# Mutating a nanobody against a DUF559 protein

Our target is a DUF559 domain-containing protein from Pseudomonadota: MVPADAKLLKQAKSLRKRSTDAENCLWYYLRAHQLKGYKFKRQVPIGNYIVDFVCIQRKLIVELDGGQHLLNKEYDKDRSAYFSTLSYKVLRFWSDDVLLRTGDVLESIVRCLEES

Our starting nanobody, numbered sequentially along the chain, is: QVQLVESGGGLVQAGGSLRLSCAVSGRTSSIRIVGWFRQAPGKEREFVAGIYFLIELPYVADSAKGRFTISRDNAKNSVYLQMDSLKPEDTALYYCAALTLGPGSSELTVSSAGYWGQGTQVTVSS

In silico complex, binder last:
């Protein structure tokens, strides 16, 4: 019986699917200047990193997290430090929050874009 | 302090349409969500539809999907409920409600709403 390997594979597939669904969900609302006229791009290289979403005009990066930051704390630390040197603000959301509380996520993004 | 004033209620034939309006005034910058609830005689007040005020993102209860649309006029602080294909079971007192920024719930519910209008009656005859 192979319950441990099968369970891990099922969990990994579920996390990947939710991350993909969340990215598509958020992009649906960000694309084509739909969110209060702000321009977002997806999967954009900045330095040695690829960000999920970015509004370059307002220097705001939006990242979706399916649990990977718990496994890569050092990578996330270096990543955040790098973006800070470029004066980018980074917002991070759990994939489940994007899927289940989409309006709250979008509201947070817009309030951040309009701060300062 | 936010004030909500409903209008547009009345008597309509089954299958007809009606548009409710909620005029929003006061400290509108503090508003998170504006929405509609309804209460039929002998029943509890229930959520019908809501809209995130800043981003204009609408959402509706399952009972209203496909028939009711909520929207905001960008130039005005008014929120509209367009009700199509009305049925006698839609007869109720309709209330506008608002959830404002602050700690606590991010969902507009009867308990989380900070402000309420006086209500407007909708009667659908068969």
């Amino acid at each position: 019986m192979v319950p441990a390997d099968a369970k891990l594979l099922k969990q990994a597939k579920s996390l990947r699917k939710r991350s993909t669904d969340a990215e598509n969900c958020l992009w649906y609302y960000l694309r084509a200047h739909q969110l209060k006229g702000y321009k977002f791009k997806r999967q954009v290289p900045i330095g040695n990193y690829i960000v999920d979403f970015v509004c370059i005009q307002r220097k705001l990066i939006v990242e979706l997290d399916g649990g990977q930051h718990l496994l890569n704390k050092e990578y996330d630390k270096d990543r955040s430090a790098y973006f800070s040197t470029l004066s980018y603000k980074v917002l991070r959301f759990w994939s489940d929050d994007v899927l289940l509380r989409t309006g709250d996520v979008l509201e947070s993004i817009v309030r951040c874009l309009e701060e300062s | 302090q936010v004030q909500l004033v409903e209008s547009g209620g009345g008597l309509v034939q089954a299958g007809g349409s009606l548009r409710l309006s909620c005029a929003v005034s006061g400290r509108t910058s503090s508003i998170r969500i504006v929405g509609w609830f309804r209460q039929a005689p002998g029943k509890e007040r229930e959520f019908v539809a809501g809209i995130y005020f800043l981003i204009e993102l609408p959402y509706v209860a399952d009972s209203a999907k496909g028939r009711f649309t909520i929207s905001r006029d960008n130039a005005k602080n008014s929120v509209y409920l367009q009700m199509d294909s009305l049925k006698p079971e839609d007869t109720a007192l309709y209330y506008c409600a608002a959830l404002t920024l602050g700690p606590g719930s991010s969902e507009l519910t009867v308990s989380s709403a900070g402000y309420w209008g006086q209500g407007t009656q909708v009667t659908v005859s068969s």

Every structure and every effect on binding here comes from computation, with no experiment behind it.

## p.Leu54Val and p.Leu57Arg

We begin in the binder's CDR2 with p.Leu54Val and p.Leu57Arg, and predicted affinity falls sharply. Originally, Leu54 rests against target Val110 and Arg111 and makes a backbone hydrogen bond to target Lys36, while Leu57 lies against target Tyr29. The mutant cannot be placed reliably. Shortening one leucine and swapping the other for a charge could each spoil the packing.

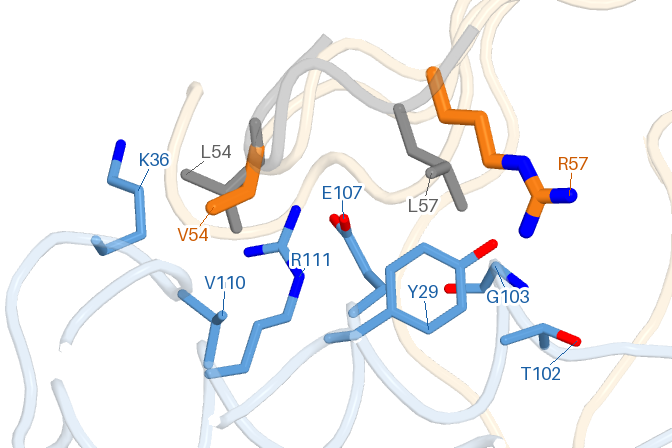
Here are p.Leu54Val and p.Leu57Arg, old side chains gray and new ones orange, with target residues including Tyr29, Val110 and Arg111 in blue. Throughout, dashed lines are the polar contacts of just the one model drawn; the discussion ignores those that don't recur across predictions.

## p.Tyr52Trp and p.Leu101Gln

Back on the starting design, p.Tyr52Trp with p.Leu101Gln gives a predicted gain. Tyr52 covers target Gly103 and Asp104, hydrogen bonding to the latter; tryptophan gives up that bond here but extends to Glu107. In CDR3, Leu101 leans on target Arg111, which glutamine only grazes. The broader ring may cover the helix better, though we cannot separate the two mutations. Both enter the running best.

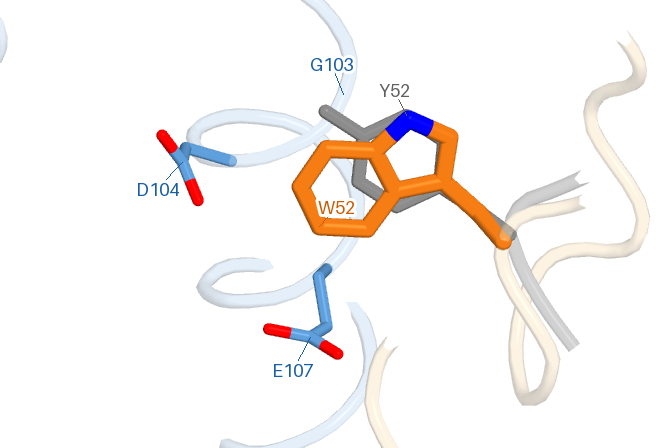
This is p.Tyr52Trp beside target Gly103, Asp104 and Glu107.

## p.Ser29Pro and p.Leu54Pro

Next, p.Ser29Pro with p.Leu54Pro is computed to be highly unfavorable. Binder Ser29 and Leu54 make backbone hydrogen bonds to target Arg111 and Lys36, respectively, and the mutant has no convincing binding mode. Proline restricts the backbone and lacks an amide hydrogen, so either loop could be distorted.

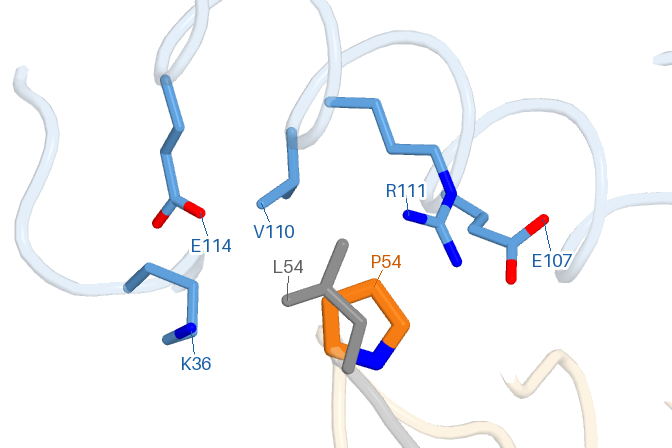
We see p.Leu54Pro, overlaid on the earlier pose, near target Lys36, Val110 and Arg111.

## p.Ser29Thr and p.Leu54Val

At the same positions, p.Ser29Thr and p.Leu54Val bring a large predicted loss. Both original residues contact target Arg111, and the mutant's placement is uncertain. Valine at 54 now appears in two losses, which suggests, without proving, that it is too short to stand in for leucine.

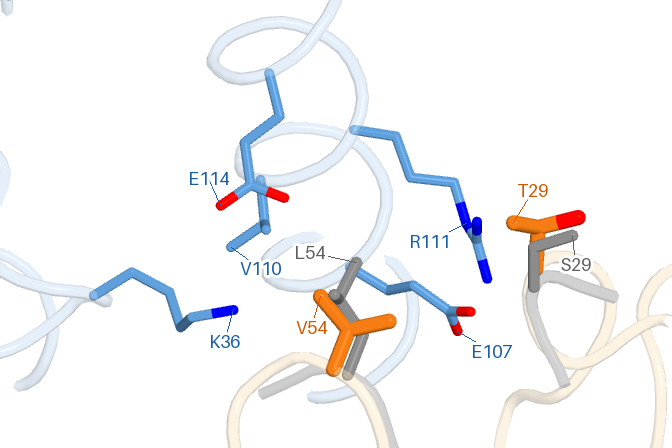
Here p.Leu54Val and p.Ser29Thr appear with target Lys36, Val110 and Arg111.

## p.Gly104Ala

With p.Gly104Ala in the binder's CDR3, predicted binding is essentially unchanged. Neither glycine nor alanine holds a steady contact with the target, so the added methyl seems to have little to do. We keep glycine.

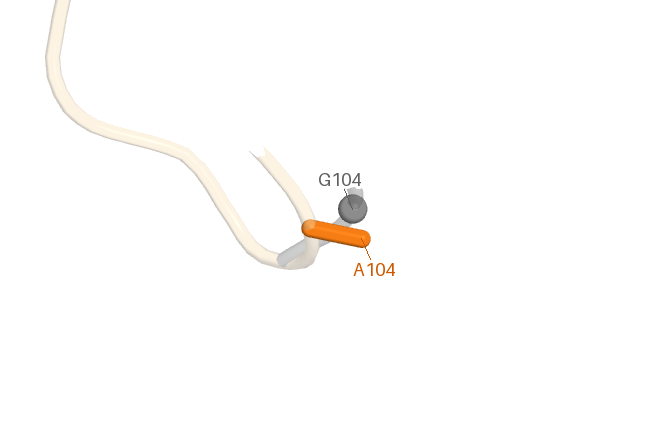
This is p.Gly104Ala, with no target residue near enough to draw.

## p.Ile31Tyr

In CDR1, p.Ile31Tyr makes predicted binding much weaker. Ile31 has a backbone hydrogen bond to target Arg111; with tyrosine, no dependable complex emerges. Perhaps the ring cannot be accommodated as this design sits on the target.

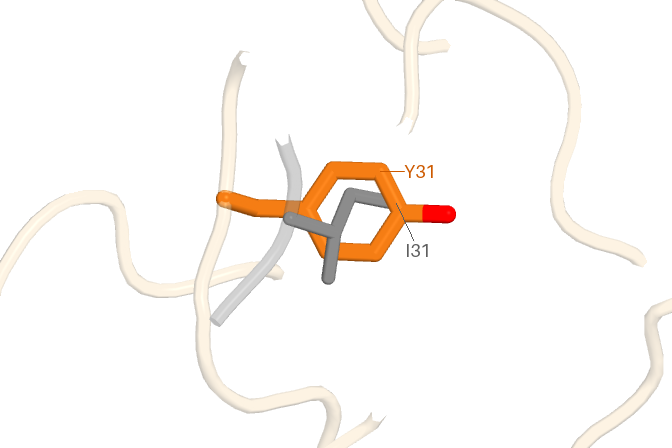
Here p.Ile31Tyr is overlaid on the earlier pose, with no target residue in drawing range.

## p.Trp52Tyr and p.Leu99Ser

Now take p.Trp52Tyr with p.Leu99Ser: predicted affinity falls steeply. Trp52 spans target Gly103, Asp104 and Glu107, whereas binder Leu99 has no lasting target contact. The mutant cannot be positioned with confidence. Since the starting design tolerates Tyr52, we might suspect that Leu99 supports the binder's own structure.

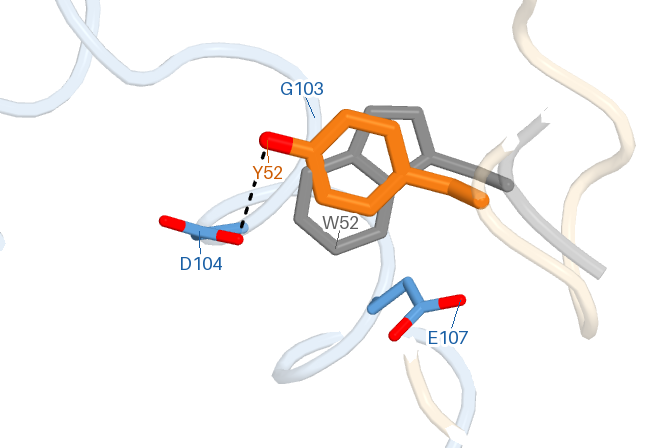
We see p.Trp52Tyr next to target Gly103, Asp104 and Glu107.

## p.Ile55Ala and p.Ser106Gly

The pair p.Ile55Ala and p.Ser106Gly is computed to be favorable. Ile55 touches target Leu35, Leu106 and Val110; alanine keeps only Leu106 but adds a backbone hydrogen bond to Glu107. Binder Gly106 loses serine's hydrogen bond to target Asp104.

Notice the neighbors. Binder Leu54 gains packing and a backbone hydrogen bond with target Glu107, and binder Glu56 reaches target Lys36, although binder Arg32 loses its salt bridge and packing with Glu107. Less bulk plausibly lets CDR2 settle against the helix. We carry both mutations forward.

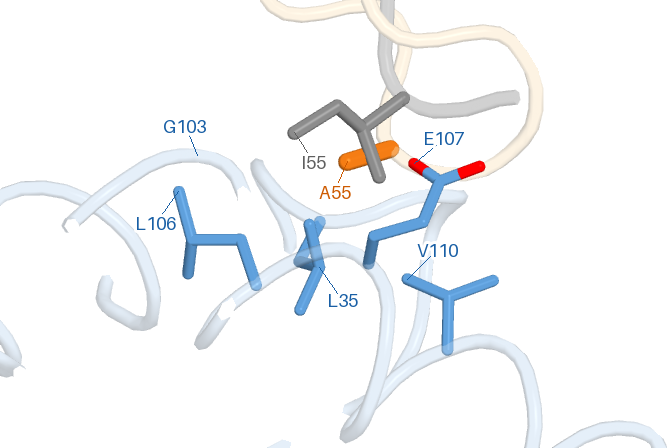
This is p.Ile55Ala among target Leu35, Leu106, Glu107 and Val110.

## p.Ala55Tyr and p.Gly106Tyr

On that new running best, p.Ala55Tyr and p.Gly106Tyr produce a large predicted loss. Ala55 sits against target Leu106 and Glu107, and binder Gly106 just brushes target Asp104. No reliable arrangement is found for the mutant, possibly because one or both rings lack room.

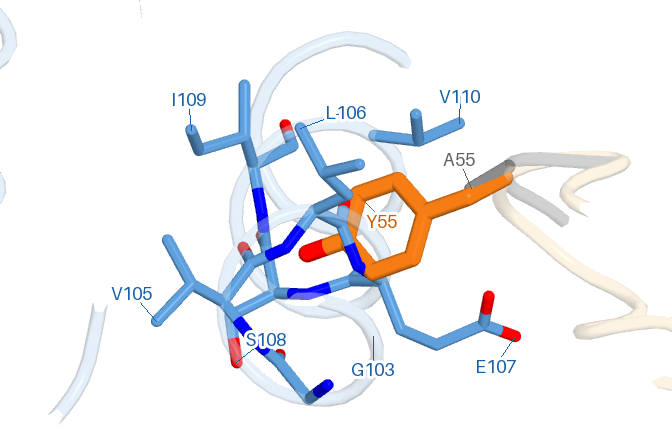
Here p.Ala55Tyr is overlaid on the earlier pose, beside target Gly103 through Val110.

## p.Leu54Met

With p.Leu54Met alone, predicted binding is weaker. Methionine retains the backbone hydrogen bonds to target Lys36 and Glu107 and the packing against Glu107, Val110 and Arg111, so the contacts do not explain the loss. Its more flexible chain may cost more to hold still. Leucine stays.

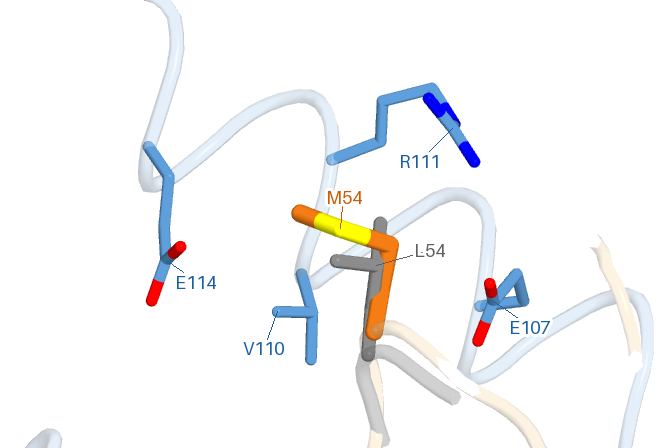
We see p.Leu54Met with target Glu107, Val110, Arg111 and Glu114.

## p.Arg32Phe

The mutation p.Arg32Phe leaves predicted affinity about level. Arginine's salt bridge to target Asp104 gives way to ring packing against Asp104 and Glu107. Meanwhile, binder Trp52 gains a hydrogen bond to Asp104, and binder Glu56 stops resting on target Lys36. These trades apparently cancel, and we keep arginine.

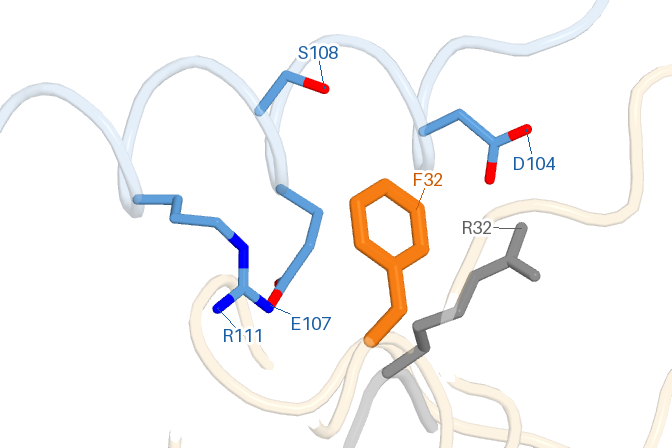
This is p.Arg32Phe facing target Asp104, Glu107, Ser108 and Arg111.

## p.Ile31Val and p.Trp52Asn

Combining p.Ile31Val and p.Trp52Asn is computed to be very unfavorable. By now Ile31 only skims target Glu107 and Arg111, while Trp52 still covers Gly103, Asp104 and Glu107. The mutant has no trustworthy placement. Losing the aromatic surface is the likelier cause, though valine may contribute.

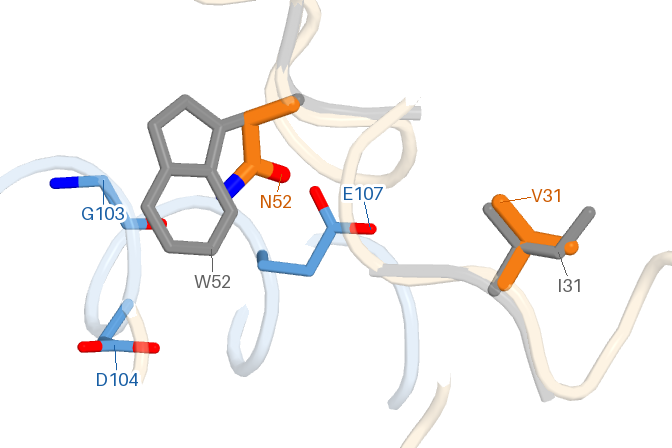
Here p.Trp52Asn and p.Ile31Val are overlaid on the earlier pose, with target Gly103, Asp104 and Glu107.

## p.Phe53Glu

For p.Phe53Glu, the result is a large predicted loss. Phe53 has only a glancing contact with target Glu107, yet replacing it leaves the complex uncertain. Glutamate could repel that acidic neighbor, or the ring may help shape CDR2.

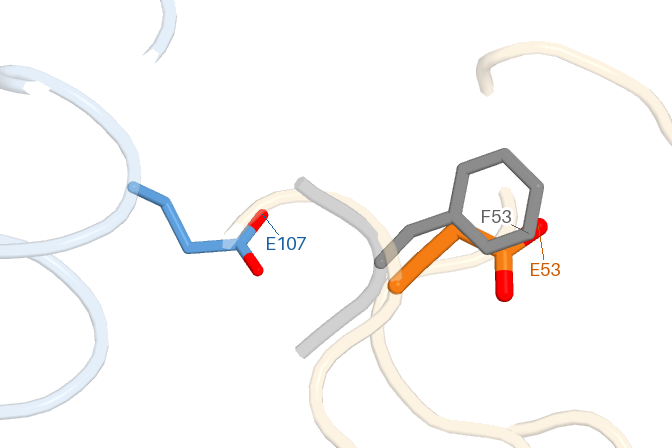
We see p.Phe53Glu beside target Glu107.

## p.Ser29Trp and p.Ala55Asn

With p.Ser29Trp and p.Ala55Asn, predicted binding is far weaker. Ser29 and Ala55 make backbone hydrogen bonds to target Arg111 and Glu107, respectively, and the mutant finds no clear seat. Extra bulk at either site might prevent that close approach.

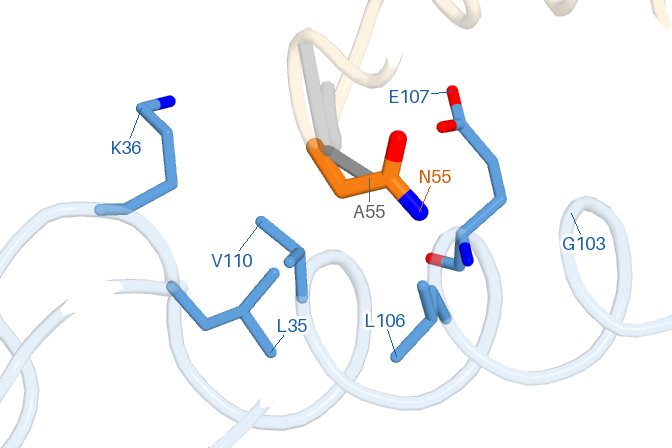
This is p.Ala55Asn, overlaid on the earlier pose, near target Leu35, Leu106 and Glu107.

## p.Ile31Tyr

We meet p.Ile31Tyr again, and predicted affinity rises. Where isoleucine has only marginal contacts, Tyr31 makes a backbone hydrogen bond to target Arg111. Binder Thr28 takes over Ser29's backbone bond to that arginine, and binder Arg32 gains a hydrogen bond to the target's Asp104 backbone and packing against Glu107.

The benefit seems to come from a repositioned CDR1. Recall that this mutation gives a large predicted loss alongside Ile55 and Ser106, so its effect depends on the background. Tyr31 joins the running best.

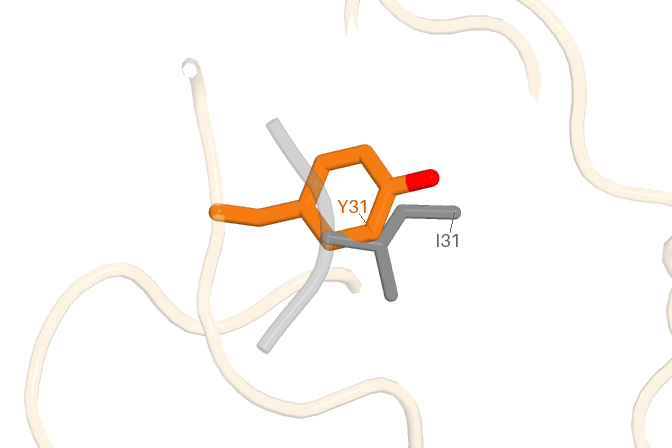
Here is p.Ile31Tyr, with no target residue close enough to show.

## p.Phe53Tyr

The mutation p.Phe53Tyr is computed to be roughly neutral. A light touch on target Glu107 becomes a backbone hydrogen bond, without an evident benefit. Either aromatic ring seems to serve, and phenylalanine stays.

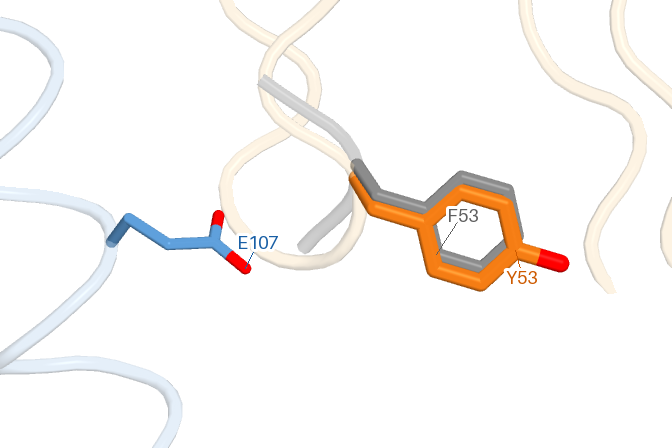
We see p.Phe53Tyr next to target Glu107.

## p.Ala55Ile

Restoring isoleucine with p.Ala55Ile makes predicted affinity fall sharply. Alanine fits against target Leu106 and bonds through the backbone to Glu107; the mutant cannot be placed with any certainty. Earlier designs tolerate Ile55, but both mutants pairing it with Tyr31 fare badly. We can infer that the small residue permits the arrangement Tyr31 needs.

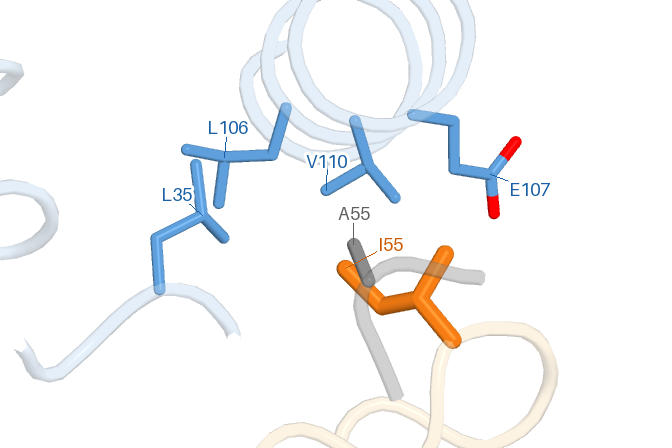
This is p.Ala55Ile among target Leu35, Leu106, Glu107 and Val110.

## p.Ile31Tyr, p.Tyr52Trp, p.Ile55Ala, p.Leu101Gln and p.Ser106Gly

Together, these mutations give our overall best, with a confidently modelled interface and much stronger predicted binding than the start: QVQLVESGGGLVQAGGSLRLSCAVSGRTSSYRIVGWFRQAPGKEREFVAGIWFLAELPYVADSAKGRFTISRDNAKNSVYLQMDSLKPEDTALYYCAALTQGPGSGELTVSSAGYWGQGTQVTVSS

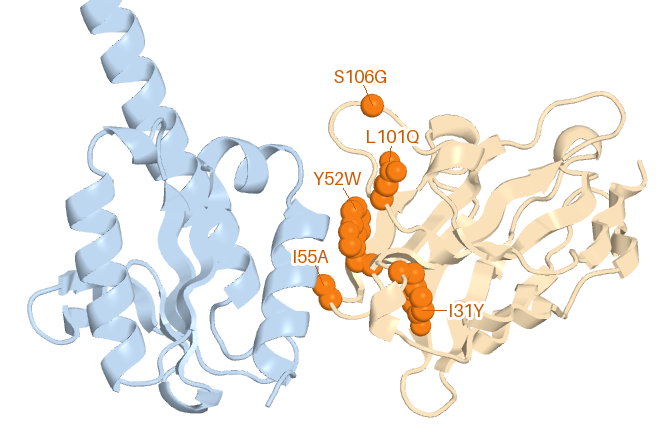
The whole final complex shows the target in pale blue, the binder in pale orange and the changed side chains as orange spheres.

So what does this target want? The predictions favor a close fit along its helix from Gly103 to Arg111. In the binder's CDR2, that means a broad aromatic at 52, where tryptophan in the final model also hydrogen bonds to target Gly103 and Asp104. It means an aromatic at 53, leucine at 54 against target Val110 and Arg111, and a small alanine at 55 beside target Leu106. Binder Glu56 adds a salt bridge to target Lys36.

In CDR1, they favor backbone hydrogen bonds from Thr28 and Tyr31 to target Arg111, with tyrosine helping only once Ala55 and Gly106 are present. Binder Arg32 pairs with target Asp104, although phenylalanine does about as well.

The predictions disfavor glutamate at 53, methionine at 54, and bulk at 55 alongside Tyr31. With less certainty, because the mutations come in pairs, they also argue against a small polar residue at 52, valine or proline at 54, and serine at 99.